Designing a minibinder against ArfGAP with dual PH domains 2

The binder covers a mixed surface on primate ArfGAP with dual PH domains 2, made of loops, a strand and a short helical stretch. Hydrophobic side chains lie there alongside polar ones, an aspartate and exposed backbone.

The target sequence, which may represent a single domain of the protein, is: MGDRERNKKRLLELLQAAGTGNAHCADCGAADPDWASYKLGIFICLNCSGVHRNFPDISKVKSVRLDFWDDSIVEGLKGTMDSS

The starting design, an 80-residue helical minibinder, is: SWERRARAFRRFFRENRKEMGEDEQEFFKELIRKLERALKKGDDEEARALIFKLIRIFIRLARKSKKLIAAIKKLIAALQ

Predicted structure:
Amino acid sequence: MGDRERNKKRLLELLQAAGTGNAHCADCGAADPDWASYKLGIFICLNCSGVHRNFPDISKVKSVRLDFWDDSIVEGLKGTMDSS
Amino acid sequence: SWERRARAFRRFFRENRKEMGEDEQEFFKELIRKLERALKKGDDEEARALIFKLIRIFIRLARKSKKLIAAIKKLIAALQ
């Protein structure tokens, strides 16, 4: 499995993990978020990702579906989620 | 210094409290008190956790008001 496919699978597993609350946007509660702040360790919706772009010093956002996620960024997201 | 950071959070609250619901105002005040105590004690881990929580509240507030976006940017600069 290539890095792109493996990391997309890892992200989907994080989104779907039971008991995490990741099925809803961490900011507004909208169902099925498809963006993440990998600096803050949260999944967020498109609209809230646009708000985060105003604060690049504290939040870095990527689309789960459309952006490339290398290993270090996926590990950073997961590590921040685990330590929250 | 911890005093400067604490003043920055209290100024933000004073200047923007009307953009907040009453429950948000009380929650924010309590977090600021906890942060001030943690910073005064030198409890860096607790202070970091409280700052993270405050940042999340700021971003949620920014959804509601473009005025708050500018105010949050000003606060972040003051924390540097």

The binder meets the target through its third and fourth helices. Helix 3 runs past the target's Ala26, Asp27, Leu40, Ile42, Val51 and His52, helix 4 lies against the target's Asn54, and both reach the target's Phe55 and Ile58. Every structure and binding effect described here is computed, and however plausible, none has been measured. Each round applies its mutations, always in the binder, to the running best and is compared with it.

Round 1. E26R and R63V together are expected to help. On helix 3, Arg63 lies against the target's Cys28 and Val51, whereas valine keeps Val51 and exchanges Cys28 for Asp27 and Cys48. The binder's Arg56 also gains contact with the target's Leu40. Binder position 26, on helix 2, has no lasting contact in either form. A compact hydrophobic side chain plausibly fits beside Val51 better than a long charged one, though the credit cannot be divided between the mutations. Both enter the running best.

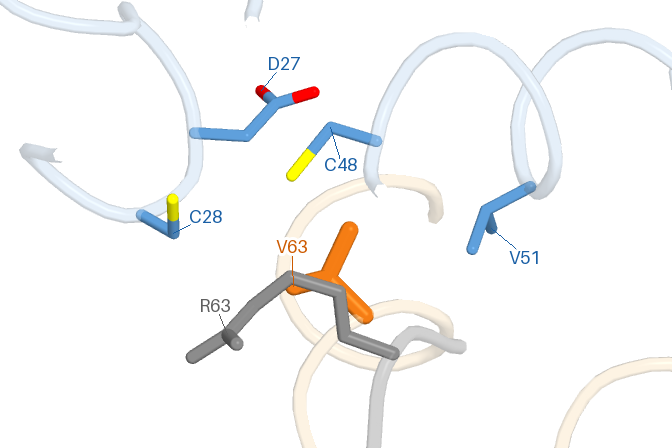
R63V is shown with the target's Asp27, Cys28, Cys48 and Val51, with the old side chain gray, the new one orange and target residues blue. Each close-up shows one of several predicted models, with close polar atoms joined by dashes; the text counts only contacts that most of the models share.

Round 2. I69S is expected to hurt badly. Ile69, on helix 4, rests against the target's Asn54 and Phe55, and with serine there the binder can no longer be placed reliably. A small polar side chain probably leaves the phenylalanine ring without the hydrophobic cover that isoleucine provides. Ile69 stays.

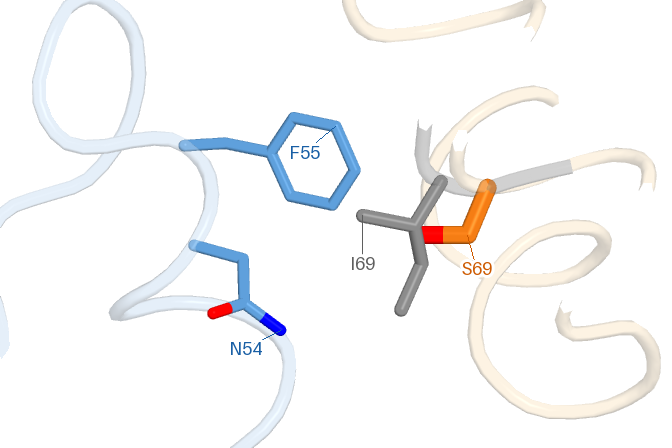
I69S is shown with the target's Asn54 and Phe55.

Round 3. Pairing R60S with K66S is expected to hurt. Arg60, on helix 3, hydrogen-bonds to the backbone of the target's Ala26 and lies along Asp27, while the much shorter serine only grazes Asp27. On helix 4, Lys66 touches the target's Val51, and its replacement makes no lasting contact. Lost reach at either position could explain the result, and neither mutation is kept.

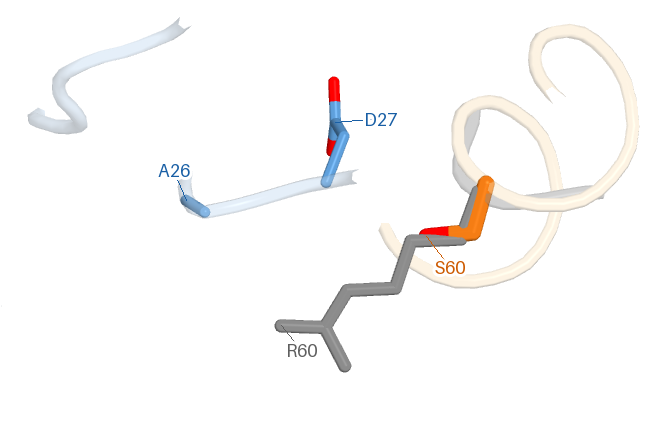
R60S is shown with the target's Ala26 and Asp27.

Round 4. A large loss is expected from R56E with I69L, which leave the binder's placement uncertain. Arg56, on helix 3, forms a salt bridge with the target's Asp27 and leans on Leu40 and Ile42. Glutamate would put like charges together, a likely source of trouble. Leucine at 69 remains hydrophobic but presents a different shape to the target's Asn54 and Phe55, so it may contribute too. The pair is dropped.

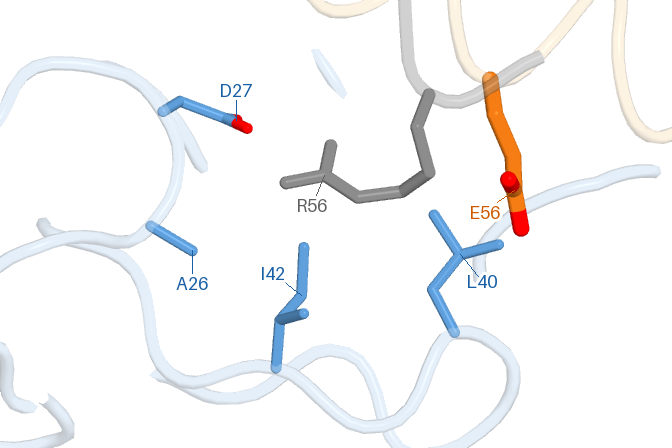
R56E is shown with the target's Ala26, Asp27, Leu40 and Ile42.

Round 5. K73R and Q80M are expected to make little difference. Lys73, on helix 4, touches the target's Asn54 and Phe55. Arginine keeps Phe55 and hydrogen-bonds to the Asn54 backbone, while the binder's Arg56 loses the target's Leu40. At the binder's tail, glutamine and methionine alike only brush the target's Asp57. The new hydrogen bond brings no evident net gain, and the running best stands.

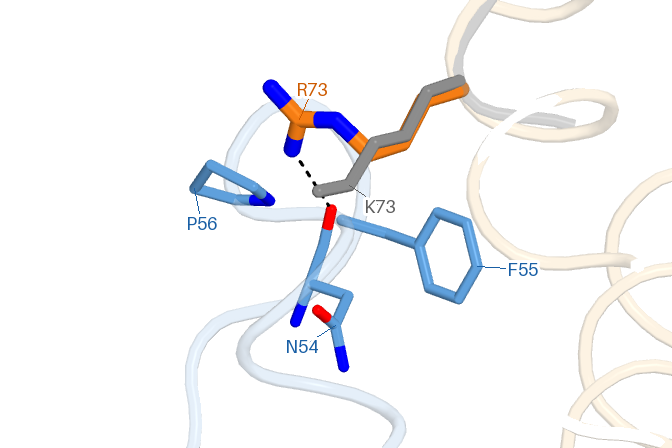
K73R is shown with the target's Asn54, Phe55 and Pro56.

Round 6. I59M is expected to help. Ile59, on helix 3, contacts the target's His52 and Ile58, and methionine keeps both while also reaching Phe55. Its longer, flexible side chain probably fills the space among these residues more completely. Elsewhere, the binder's Phe52 gains the target's Ser84, and the binder's Arg56 loses Leu40. Met59 joins the running best.

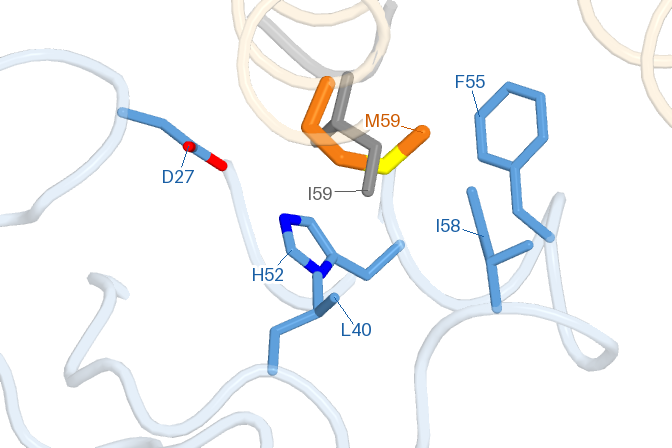
I59M is shown with the target's Asp27, Leu40, His52, Phe55 and Ile58.

Round 7. Together, R60D and K73L are expected to hurt severely, and no dependable bound arrangement emerges. Aspartate cannot donate Arg60's hydrogen bond to the target's Ala26 backbone, and it would bring negative charge near Asp27. Leucine replaces the lysine beside the target's Asn54 and Phe55. The chemistry casts more suspicion on position 60, but this pair cannot settle the matter. Both are discarded.

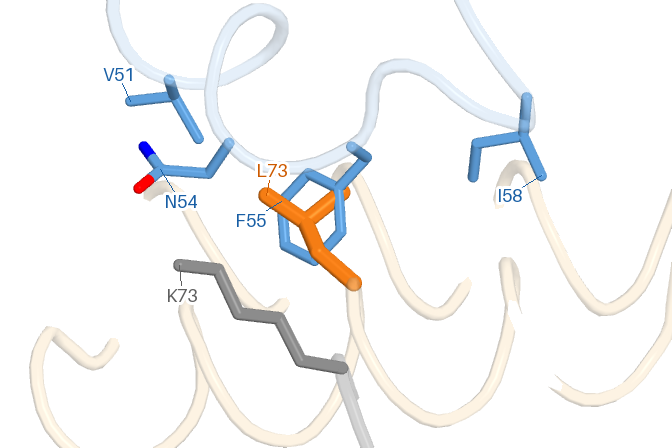
K73L is laid onto the earlier design's pose, beside the target's Val51, Asn54, Phe55 and Ile58.

Round 8. V63W with I72Y is expected to hurt greatly, leaving the model unsure where the binder sits. Val63 fits against the target's Asp27, Cys48 and Val51, and Ile72, on helix 4, meets the target's Phe55. Large aromatic rings may crowd either site and hold the helices away from the surface. The running best keeps both smaller residues.

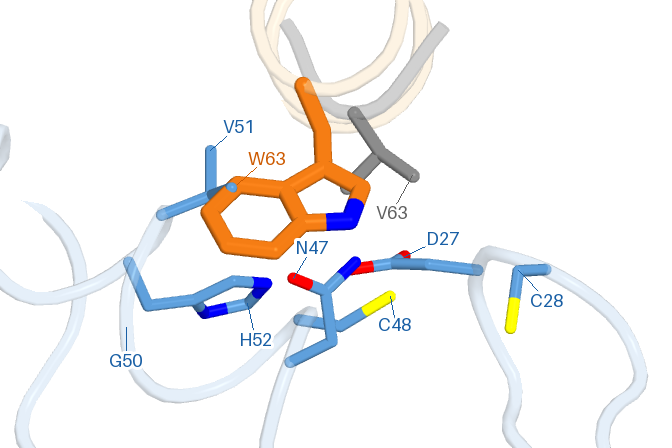
V63W is laid onto the earlier design's pose, among target residues including Asp27, Cys28, Cys48, Val51 and His52.

Round 9. K73A is expected to leave binding about the same. Alanine gives up the lysine's contact with the target's Asn54 but still touches Phe55. Neither length nor charge seems necessary here, which points further toward R60D in round 7, although leucine itself has not been tested alone. Lys73 remains.

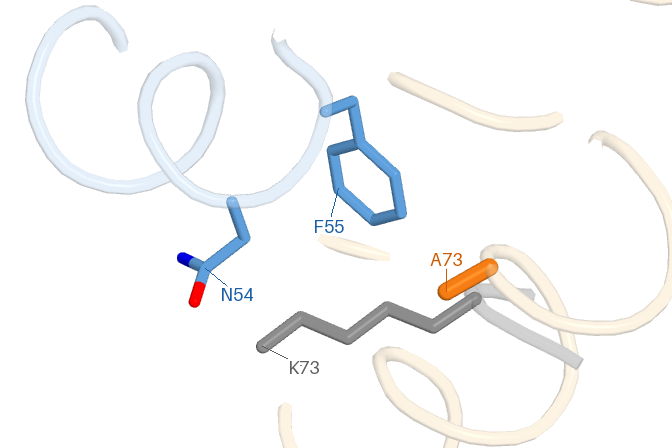
K73A is shown with the target's Asn54 and Phe55.

Round 10. On its own, R60I is expected to hurt a great deal. Isoleucine still touches the target's Asp27 but cannot hydrogen-bond to the Ala26 backbone. Contact alone appears insufficient, and the position seems to need arginine's long reach and positively charged, hydrogen-donating tip. Arg60 is retained.

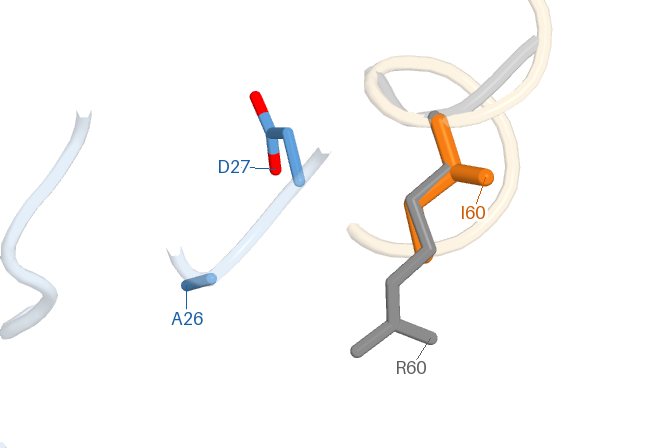
R60I is shown with the target's Ala26 and Asp27.

Round 11. The combination of V63I and I72L is expected to hurt. Each new residue keeps its predecessor's target partners: Asp27, Cys48 and Val51 for position 63, and Phe55 for position 72. The differences lie elsewhere. The binder's Arg56 and Arg60 both lose hydrogen bonds to the target's Ala26 backbone, and the binder's Phe52 loses Ser84. In exchange, Arg56 touches the target's Leu40, Arg60 forms a salt bridge with Asp27, and Lys73 hydrogen-bonds to Asn54. A small change in bulk or branching may shift the whole binder unfavorably. Neither mutation is carried forward.

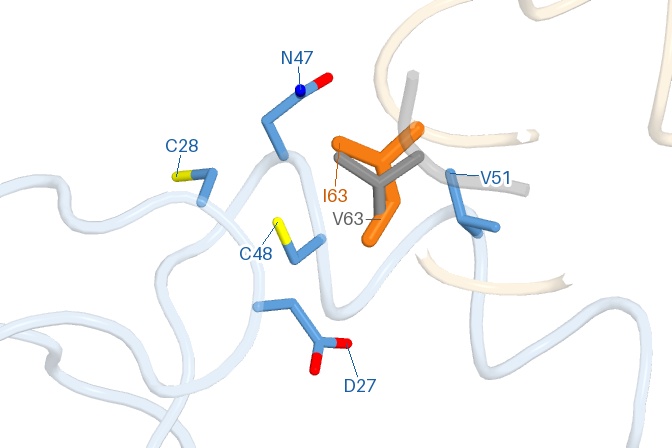
V63I is shown with the target's Asp27, Cys28, Asn47, Cys48 and Val51.

Round 12. F52W is expected to hurt. The binder's Phe52, on helix 3, sits against the target's Leu40 and Ser84, but tryptophan makes only glancing contact with Leu40. The binder's Ile55 also loses the target's Ile58. The larger ring apparently cannot settle into the same space, so phenylalanine stays.

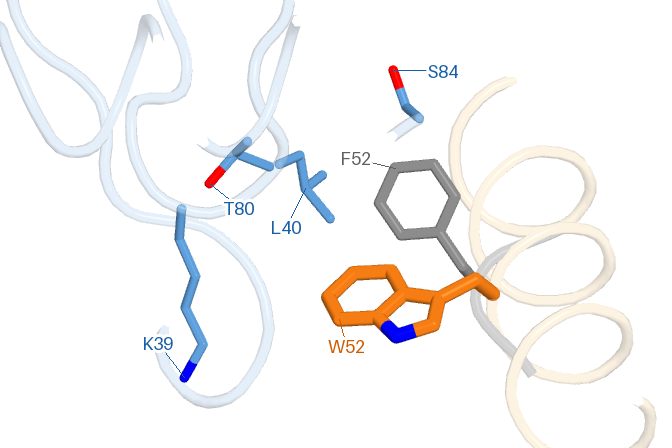
F52W is shown with the target's Lys39, Leu40, Thr80 and Ser84.

Round 13. F28W is also expected to hurt. Binder position 28 is on helix 2, and neither residue there holds a contact with the target, so the interface offers no explanation. An effect on the binder's own fold is possible. The mutation is dropped.

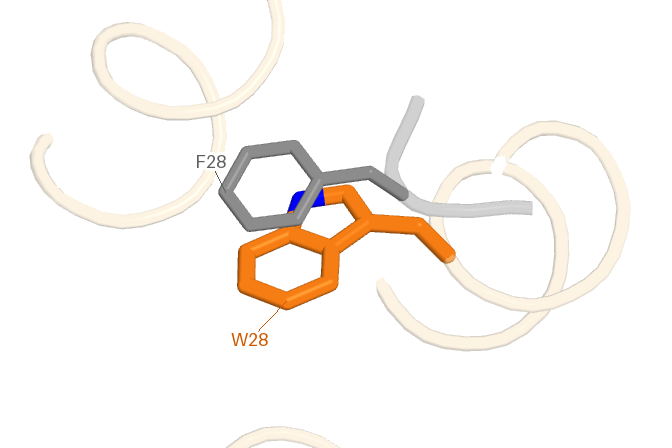
F28W is shown with no target residue close enough to be drawn.

Round 14. No appreciable change is expected from I55M. The binder's Ile55, on helix 3, touches the target's Leu40 and Ile58. Methionine keeps only Ile58, while the binder's Arg56 picks up Leu40. Either hydrophobic side chain seems adequate, and the running best is unchanged.

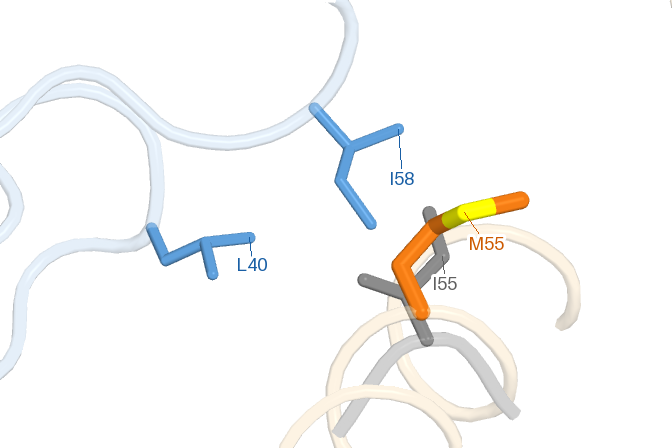
I55M is shown with the target's Leu40 and Ile58.

Round 15. R60E alongside I76L is expected to hurt. Glutamate stays against the target's Asp27, now with a like charge, and loses the hydrogen bond to Ala26. On helix 4, Ile76 touches the target's Phe55 and Ile58, but leucine reaches only Ile58. Either loss could matter. Charge repulsion cannot be the whole story at position 60, since neutral isoleucine fares worse than this pair. Both mutations are set aside.

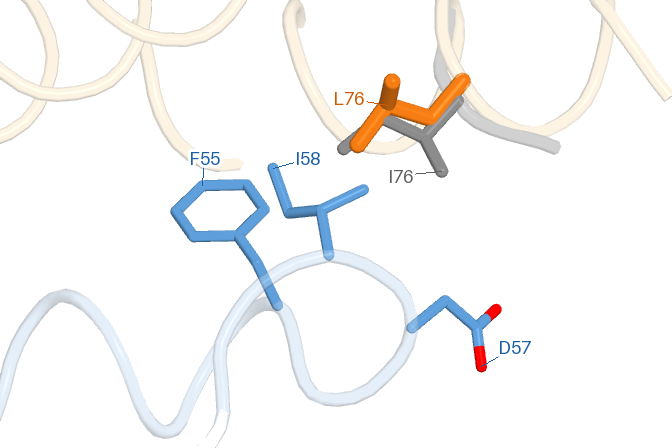
I76L is shown with the target's Phe55, Asp57 and Ile58.

Round 16. A6L and F9L are expected to help. Both positions are on helix 1 and make no lasting target contact before or after, so contacts do not account for the gain. Leucine favors helices and may steady the binder's fold, though that is conjecture, and neither mutation is tested alone. Both are kept.

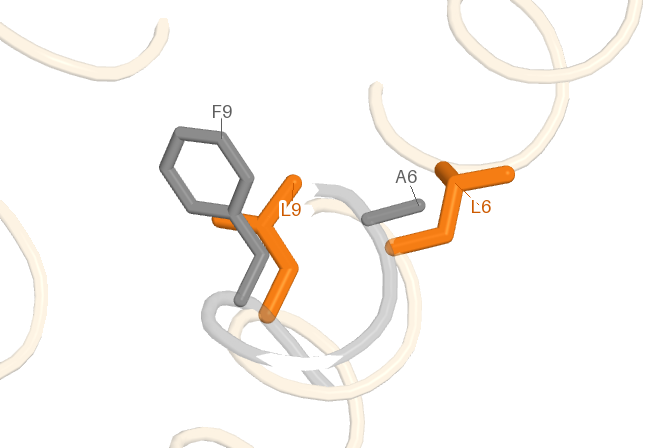
A6L and F9L are shown with no target residue near enough to be drawn.

The overall best design comes from round 16 and carries A6L, F9L, E26R, I59M and R63V. It is predicted to bind far better than the starting design, and its interface is modelled with confidence.

Its sequence is: SWERRLRALRRFFRENRKEMGEDEQRFFKELIRKLERALKKGDDEEARALIFKLIRIFMRLAVKSKKLIAAIKKLIAALQ

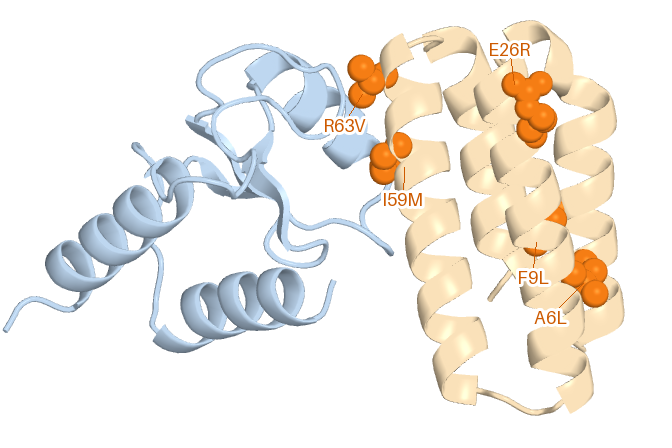
The whole final complex is shown with the target pale blue, the binder pale orange and the side chains that differ from the start as orange spheres.

The predictions favor a binder that covers the target's Phe55 and Ile58 with well-fitted hydrophobic side chains. That means methionine at 59, which also meets the target's His52, and isoleucine at 69, supported by Ala62, Ile72 and Ile76. Compact valine is favored at 63, against the target's Cys48 and Val51, although every change there came with another mutation. Phenylalanine suits binder position 52, where it finally touches the target's Leu40, Thr80 and Ser84. Binder positions 55 and 73 are more forgiving, accepting methionine and alanine respectively.

Beside the target's Ala26 and Asp27, the predictions favor arginine at both 56 and 60. In the final model, Arg56 supplies the salt bridge and a backbone hydrogen bond. Arg60 only rests against Asp27 there, so its earlier hydrogen bond may not fully explain why every design replacing it fares worse. The choices to avoid are serine at 69, isoleucine at 60 and tryptophan at binder positions 28 and 52. On the weaker evidence of paired mutations, the predictions also discourage acidic residues facing the target's Asp27 and bulky aromatics at 63 and 72.